# Side-chain changes in a minibinder against a putative transcription antiterminator

## The starting design

The target is a putative transcription antiterminator from *Clostridioides difficile*, possibly a single domain of it, and the binder has 73 residues. All structures and outcomes here are computed: variants are ranked on their predicted interfaces, without any assay.

Target: MISGRMLLIMNFLKGKNKTSYKDISKQLSIEERKVRYDINNLNIVLRSLNKSVIQKMNKGVLIIPDDFQVVCINNNEYVFSLTERVSIMKIISMFKIDNLNLEKLSKEFRVSRSSIKNDLNVLSSELERNQIIITYDKSFKISGEEDIIYKQRLNILKSYSYLFGKENLI

Starting design: MTEDEEKEFEKQLKKLIAELKEELEKLEKSKDKSEKSKYKRKAQRIADKIAKVIVKKFFKRYYKKKEDDEEKQ

Two binder helices meet the target. On the first, Leu13, Ile17 and Leu20 rest against target Phe164, Leu169 and Ile170. The second carries most of the interface. Near its start, Lys40 forms a salt bridge with target Asp147, and Gln44 hydrogen-bonds to Arg153. Its middle covers target Ile91, Ile92, Phe95, Ile97 and Leu157, and further along, binder Phe58, Phe59 and Tyr62 gather around target Phe80.

## Phe59→Leu

This variant ranks higher than the starting design. Phe59 packed against target Phe80, Ile88, Glu108 and Phe109, whereas leucine only grazes these and Leu100. Binder Phe58 loses Phe80, but Leu13 and Ile54 gain target Leu163, and Ile17 gains Phe164. A smaller hydrophobic side chain may let the helices settle better elsewhere. Leu59 is carried forward.

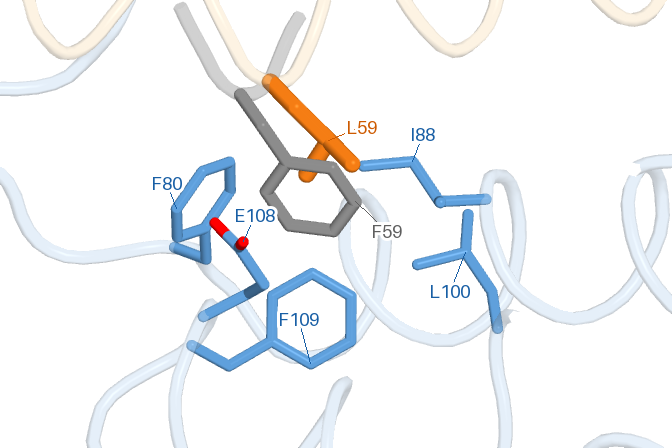
Phe59→Leu, with the old side chain in gray, the new one in orange, and target Phe80, Ile88, Leu100, Glu108 and Phe109 in blue. In every panel, a dashed line is a polar contact in that particular model; the text goes by what most predictions agree on, which may be fewer bonds.

## Lys40→Glu + Leu59→Trp

The pair ranks far lower than the best design so far, and the binder can no longer be placed with confidence. Glutamate would put a negative charge where Lys40 paired with target Asp147, while tryptophan would add bulk where leucine outperformed phenylalanine. Either could be responsible.

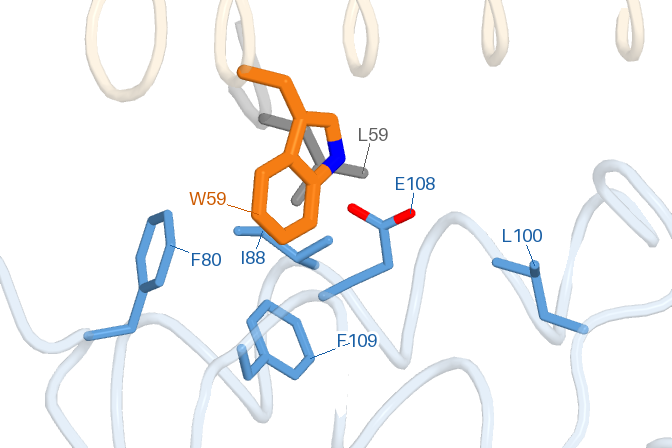
Leu59→Trp beside target Phe80, Ile88, Leu100, Glu108 and Phe109.

## Glu70→Lys

Reversing this charge lowers the rank. Neither residue makes a lasting contact with the target from the far end of the second helix. Binder Leu27 gains target Tyr150, but the contacts do not explain the drop.

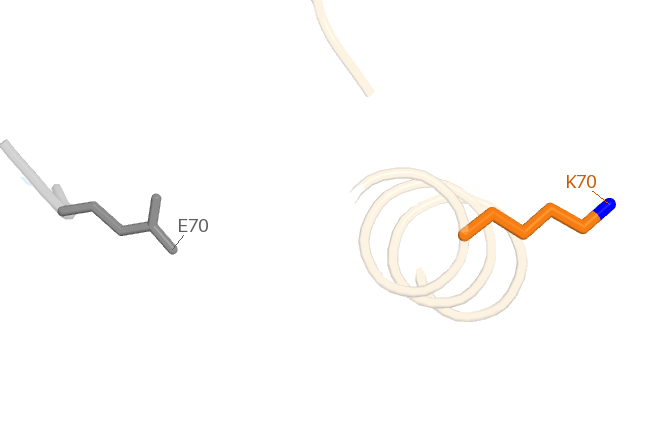
Glu70→Lys, with the old binder overlaid on the new pose and no target residue near enough to draw.

## Tyr62→Lys

The variant ranks lower. In the Leu59 design, Tyr62 has no stable target contact, and lysine finds none either. The binder shifts, bringing Val55 onto target Ile97 and costing Asp48 its packing and backbone hydrogen bond with target Lys96. The effect may therefore be indirect.

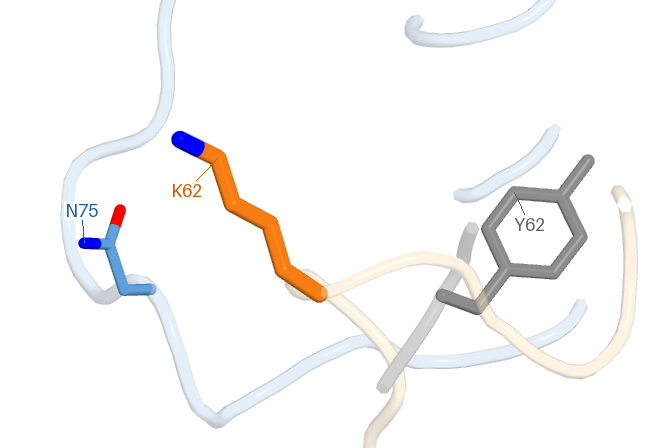
Tyr62→Lys near target Asn75, with the old binder overlaid on the new pose.

## Tyr63→Phe

The rank is essentially unchanged. Tyr63 brushed target Asn74, and phenylalanine, lacking the hydroxyl, lies against Leu100 instead. This hydrophobic pairing brings no clear advantage, so tyrosine stays.

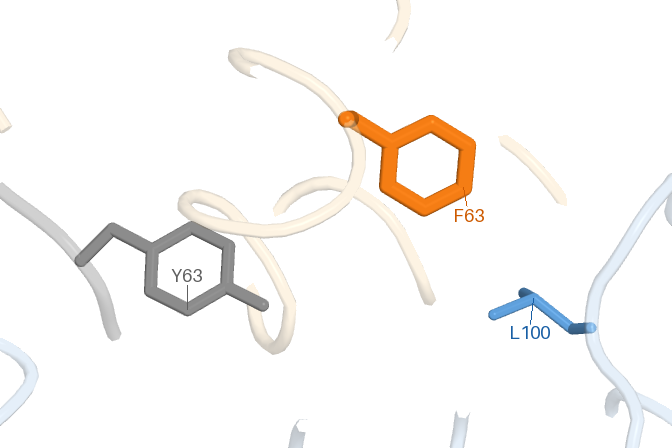
Tyr63→Phe with target Leu100, the old binder overlaid on the new pose.

## Lys40→Arg + Asp48→Lys

Together these changes rank higher. Arg40 keeps the salt bridge to target Asp147 and the packing on Tyr150, and it adds packing on Asp147 and a hydrogen bond to the Glu146 backbone. Arginine's broad guanidinium group is well suited to engaging several oxygens at once.

Lys48 retains the hydrogen bond to the backbone of target Lys96, but packs on Phe95 where aspartate packed on Lys96, plausibly using its longer hydrocarbon stem. Binder Ala47 loosens from Phe95. Neither change can be credited alone, and both join Leu59 in the best design so far.

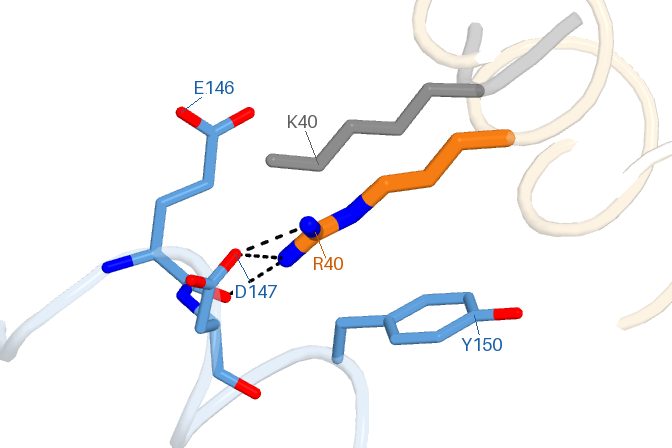
Lys40→Arg with target Glu146, Asp147 and Tyr150.

## Leu13→Phe + Lys48→Asp

This combination ranks much lower. Leu13, on the first helix, lay against target Leu163 and Phe164; phenylalanine keeps Phe164 but trades Leu163 for Ser161. Asp48 returns from target Phe95 to Lys96. The binder moves and picks up some contacts, while Ile17 loses Phe164 and Arg40 loses its bond to Glu146. The larger ring may displace the first helix, but the restored aspartate could also contribute.

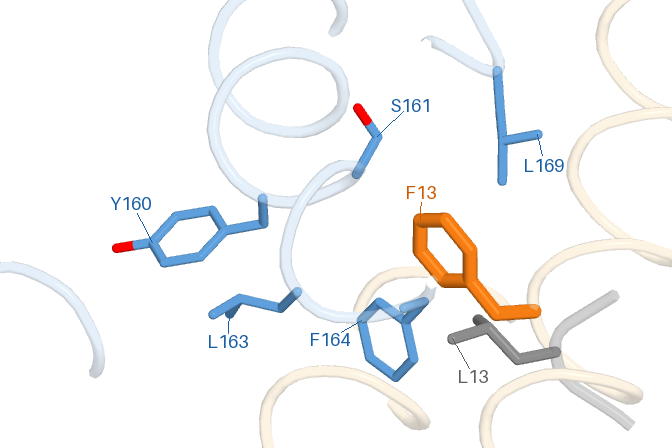
Leu13→Phe among target Tyr160, Ser161, Leu163, Phe164 and Leu169.

## Lys14→Arg

The variant ranks about level with the best design so far. Lys14 had no persistent partner, and arginine only just reaches target Glu167, probably too loosely to matter. Binder Leu59 also gains target Leu100. The change is not kept.

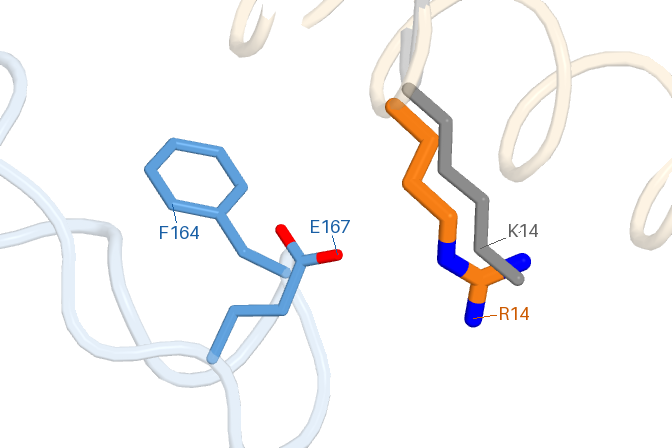
Lys14→Arg near target Phe164 and Glu167.

## Tyr62→Lys with Arg40 and Lys48 present

In this background the change leaves the rank about the same. Here Tyr62 packs on target Leu7, Tyr78 and Phe80. Lysine gives these up for a salt bridge with Glu108, and as the binder shifts, Arg61 meets target Tyr78 and Leu59 meets Leu100. The new contacts may offset the lost ring, a compensation that lysine lacked earlier when it found no partner. Tyr62 is retained.

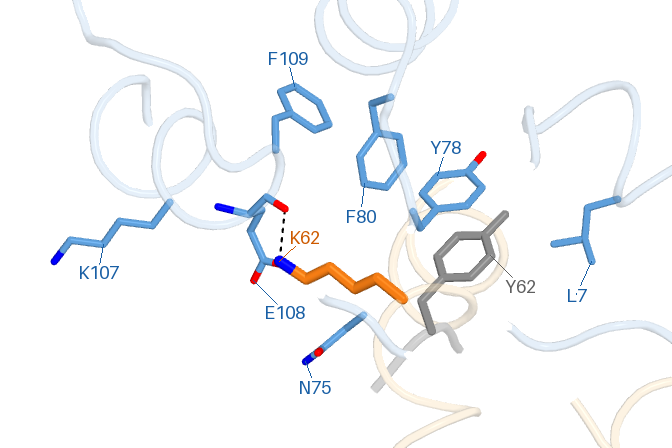
Tyr62→Lys with target Leu7, Asn75, Tyr78, Phe80, Lys107, Glu108 and Phe109.

## Arg40→Lys + Tyr62→Phe

No clear difference in rank results. Lys40 loses the bond to target Glu146 but preserves the Asp147 salt bridge and Tyr150 packing. Phe62 stays on target Tyr78 and Phe80, leaves Leu7, and hydrogen-bonds to Asn75 through its backbone. Unless the two effects cancel, neither arginine's extra bond nor the tyrosine hydroxyl seems essential. The pair is not adopted.

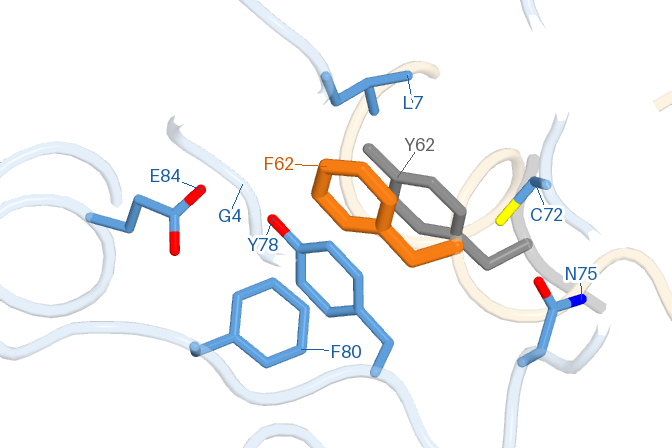
Tyr62→Phe amid target Gly4, Leu7, Cys72, Asn75, Tyr78, Phe80 and Glu84.

## Lys72→Leu

The rank holds roughly steady. This position, next to the binder's C-terminus, has no regular target contact with either side chain. A shift in pose brings binder Leu20 and Leu24 against target Ile170 without evident benefit, and Lys72 remains.

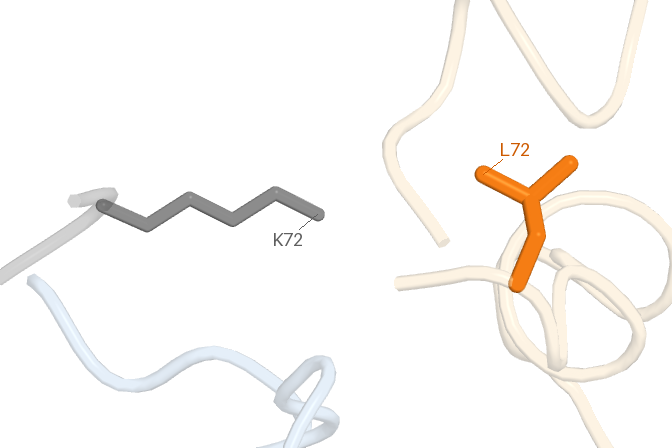
Lys72→Leu, with the old binder overlaid on the new pose and no target residue close enough to show.

## Lys21→Arg

Arginine ranks about the same as lysine. Lys21, on the first helix, only skimmed target Leu169, while Arg21 forms a salt bridge with Glu167 and a hydrogen bond to the Asn168 backbone as the pose adjusts. Polar bonds at the edge of an interface compete with water, which may be why they add little. Lysine is kept.

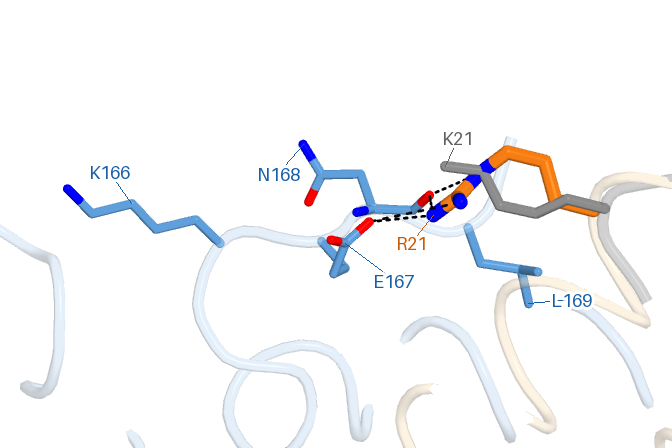
Lys21→Arg beside target Lys166, Glu167, Asn168 and Leu169.

## Lys64→Met + Glu70→Lys

This variant neither rises nor falls appreciably in rank. Met64 lightly touches target Ile73, where lysine had no settled contact, and position 70 stays clear of the target. The earlier penalty for Lys70 is not seen, although both the background and position 64 differ. Neither change goes forward.

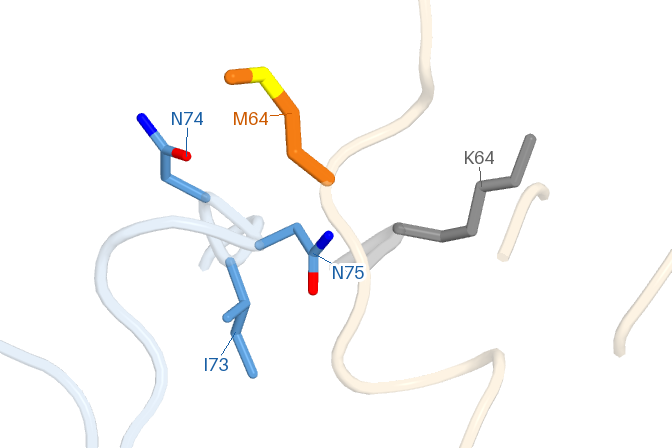
Lys64→Met near target Ile73, Asn74 and Asn75, with the old binder overlaid on the new pose.

## Lys64→Met + Lys65→Thr

Replacing both lysines gives a similar rank. Neither position engages the target consistently, before or after. Binder Arg40 loses its Glu146 bond and its packing on Asp147, again suggesting that these extra contacts are dispensable. The lysines stay.

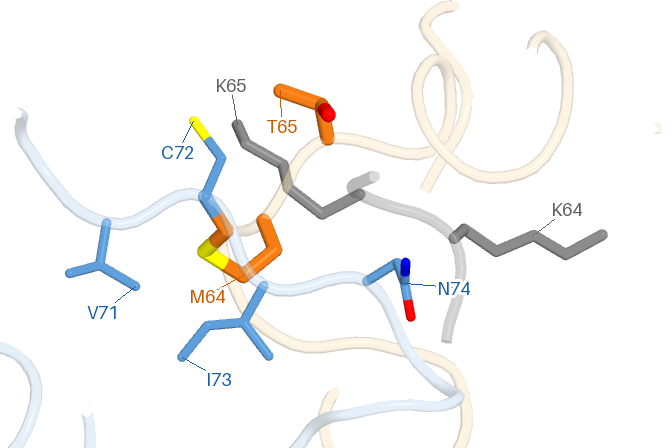
Lys64→Met + Lys65→Thr near target Val71, Cys72, Ile73 and Asn74, with the old binder overlaid on the new pose.

## Lys21→Asp + Ala47→Asn

The variant ranks far lower. Asp21 lies against target Asn168, where lysine had grazed Leu169, and brings a negative charge near Glu167. Ala47 sat lightly over target Phe95 and Leu157; asparagine presses on both, and the binder shifts. A polar amide against hydrophobic side chains is a plausible cost, as is charge repulsion, but the two cannot be separated.

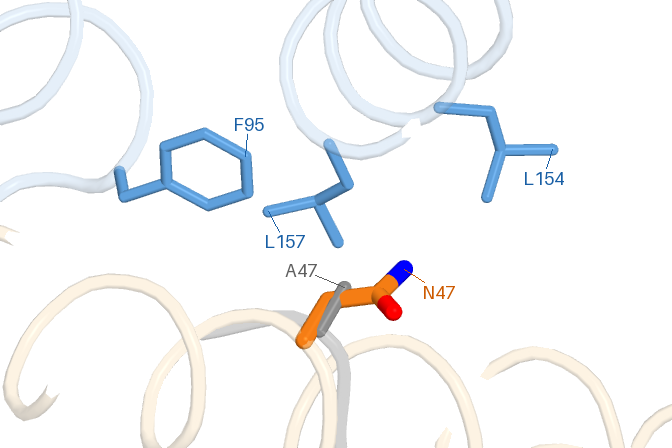
Ala47→Asn against target Phe95, Leu154 and Leu157.

## Tyr63→Trp

The change makes little difference to the rank. Tyr63 packed on target Asn75, whereas tryptophan reaches Ile97, Asn99 and Leu100, and binder Tyr62 gains Glu108. As with phenylalanine, the ring finds other partners without a clear gain, so tyrosine is retained.

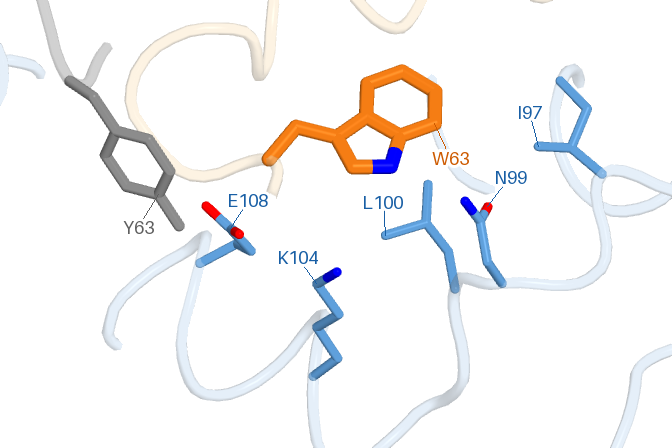
Tyr63→Trp with target Ile97, Asn99, Leu100, Lys104 and Glu108, the old binder overlaid on the new pose.

## The best design overall

The best design carries Lys40→Arg + Asp48→Lys + Phe59→Leu. It ranks far higher than the starting design, and its interface is predicted with confidence.

Final design: MTEDEEKEFEKQLKKLIAELKEELEKLEKSKDKSEKSKYRRKAQRIAKKIAKVIVKKFLKRYYKKKEDDEEKQ

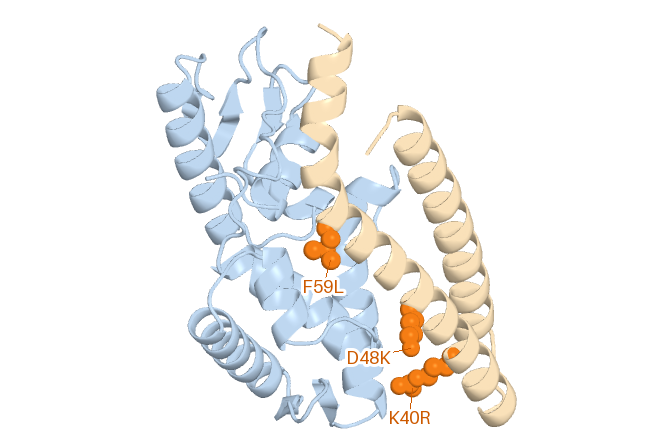
The final complex, with the target in pale blue, the binder in pale orange and the side chains that differ from the start as orange spheres.

## What the target wants from a binder

The predictions favor a hydrophobic face spanning both helices. Binder Leu13, Ile17 and Leu20 cover target Leu163, Phe164 and Leu169. Ile50, Ala51, Ile54, Val55 and Phe58 cover target Ile91, Ile92, Phe95, Leu157, Tyr160 and Leu163, although these five positions were not varied. At position 59, leucine is preferred to phenylalanine, the only gain traced to a single change.

Around this face, the favored pattern is a positive residue at 40 opposite target Asp147, Gln44 bonded to Arg153, and Lys48 lying on Phe95 while bonding to the Lys96 backbone. Position 62 can pack a ring on target Tyr78 and Phe80 or, in one background, pair a lysine with Glu108. Position 63 accepts any of the three aromatics tried. Arginine at 14 or 21 and the changes from position 64 onward bring no predicted gain.

The predictions argue against Glu40 with Trp59, Phe13 with Asp48, and Asp21 with Asn47. Each was tested only as a pair, but all three combine a new negative charge with a bulkier side chain against the target's hydrophobic surface, a combination best avoided here.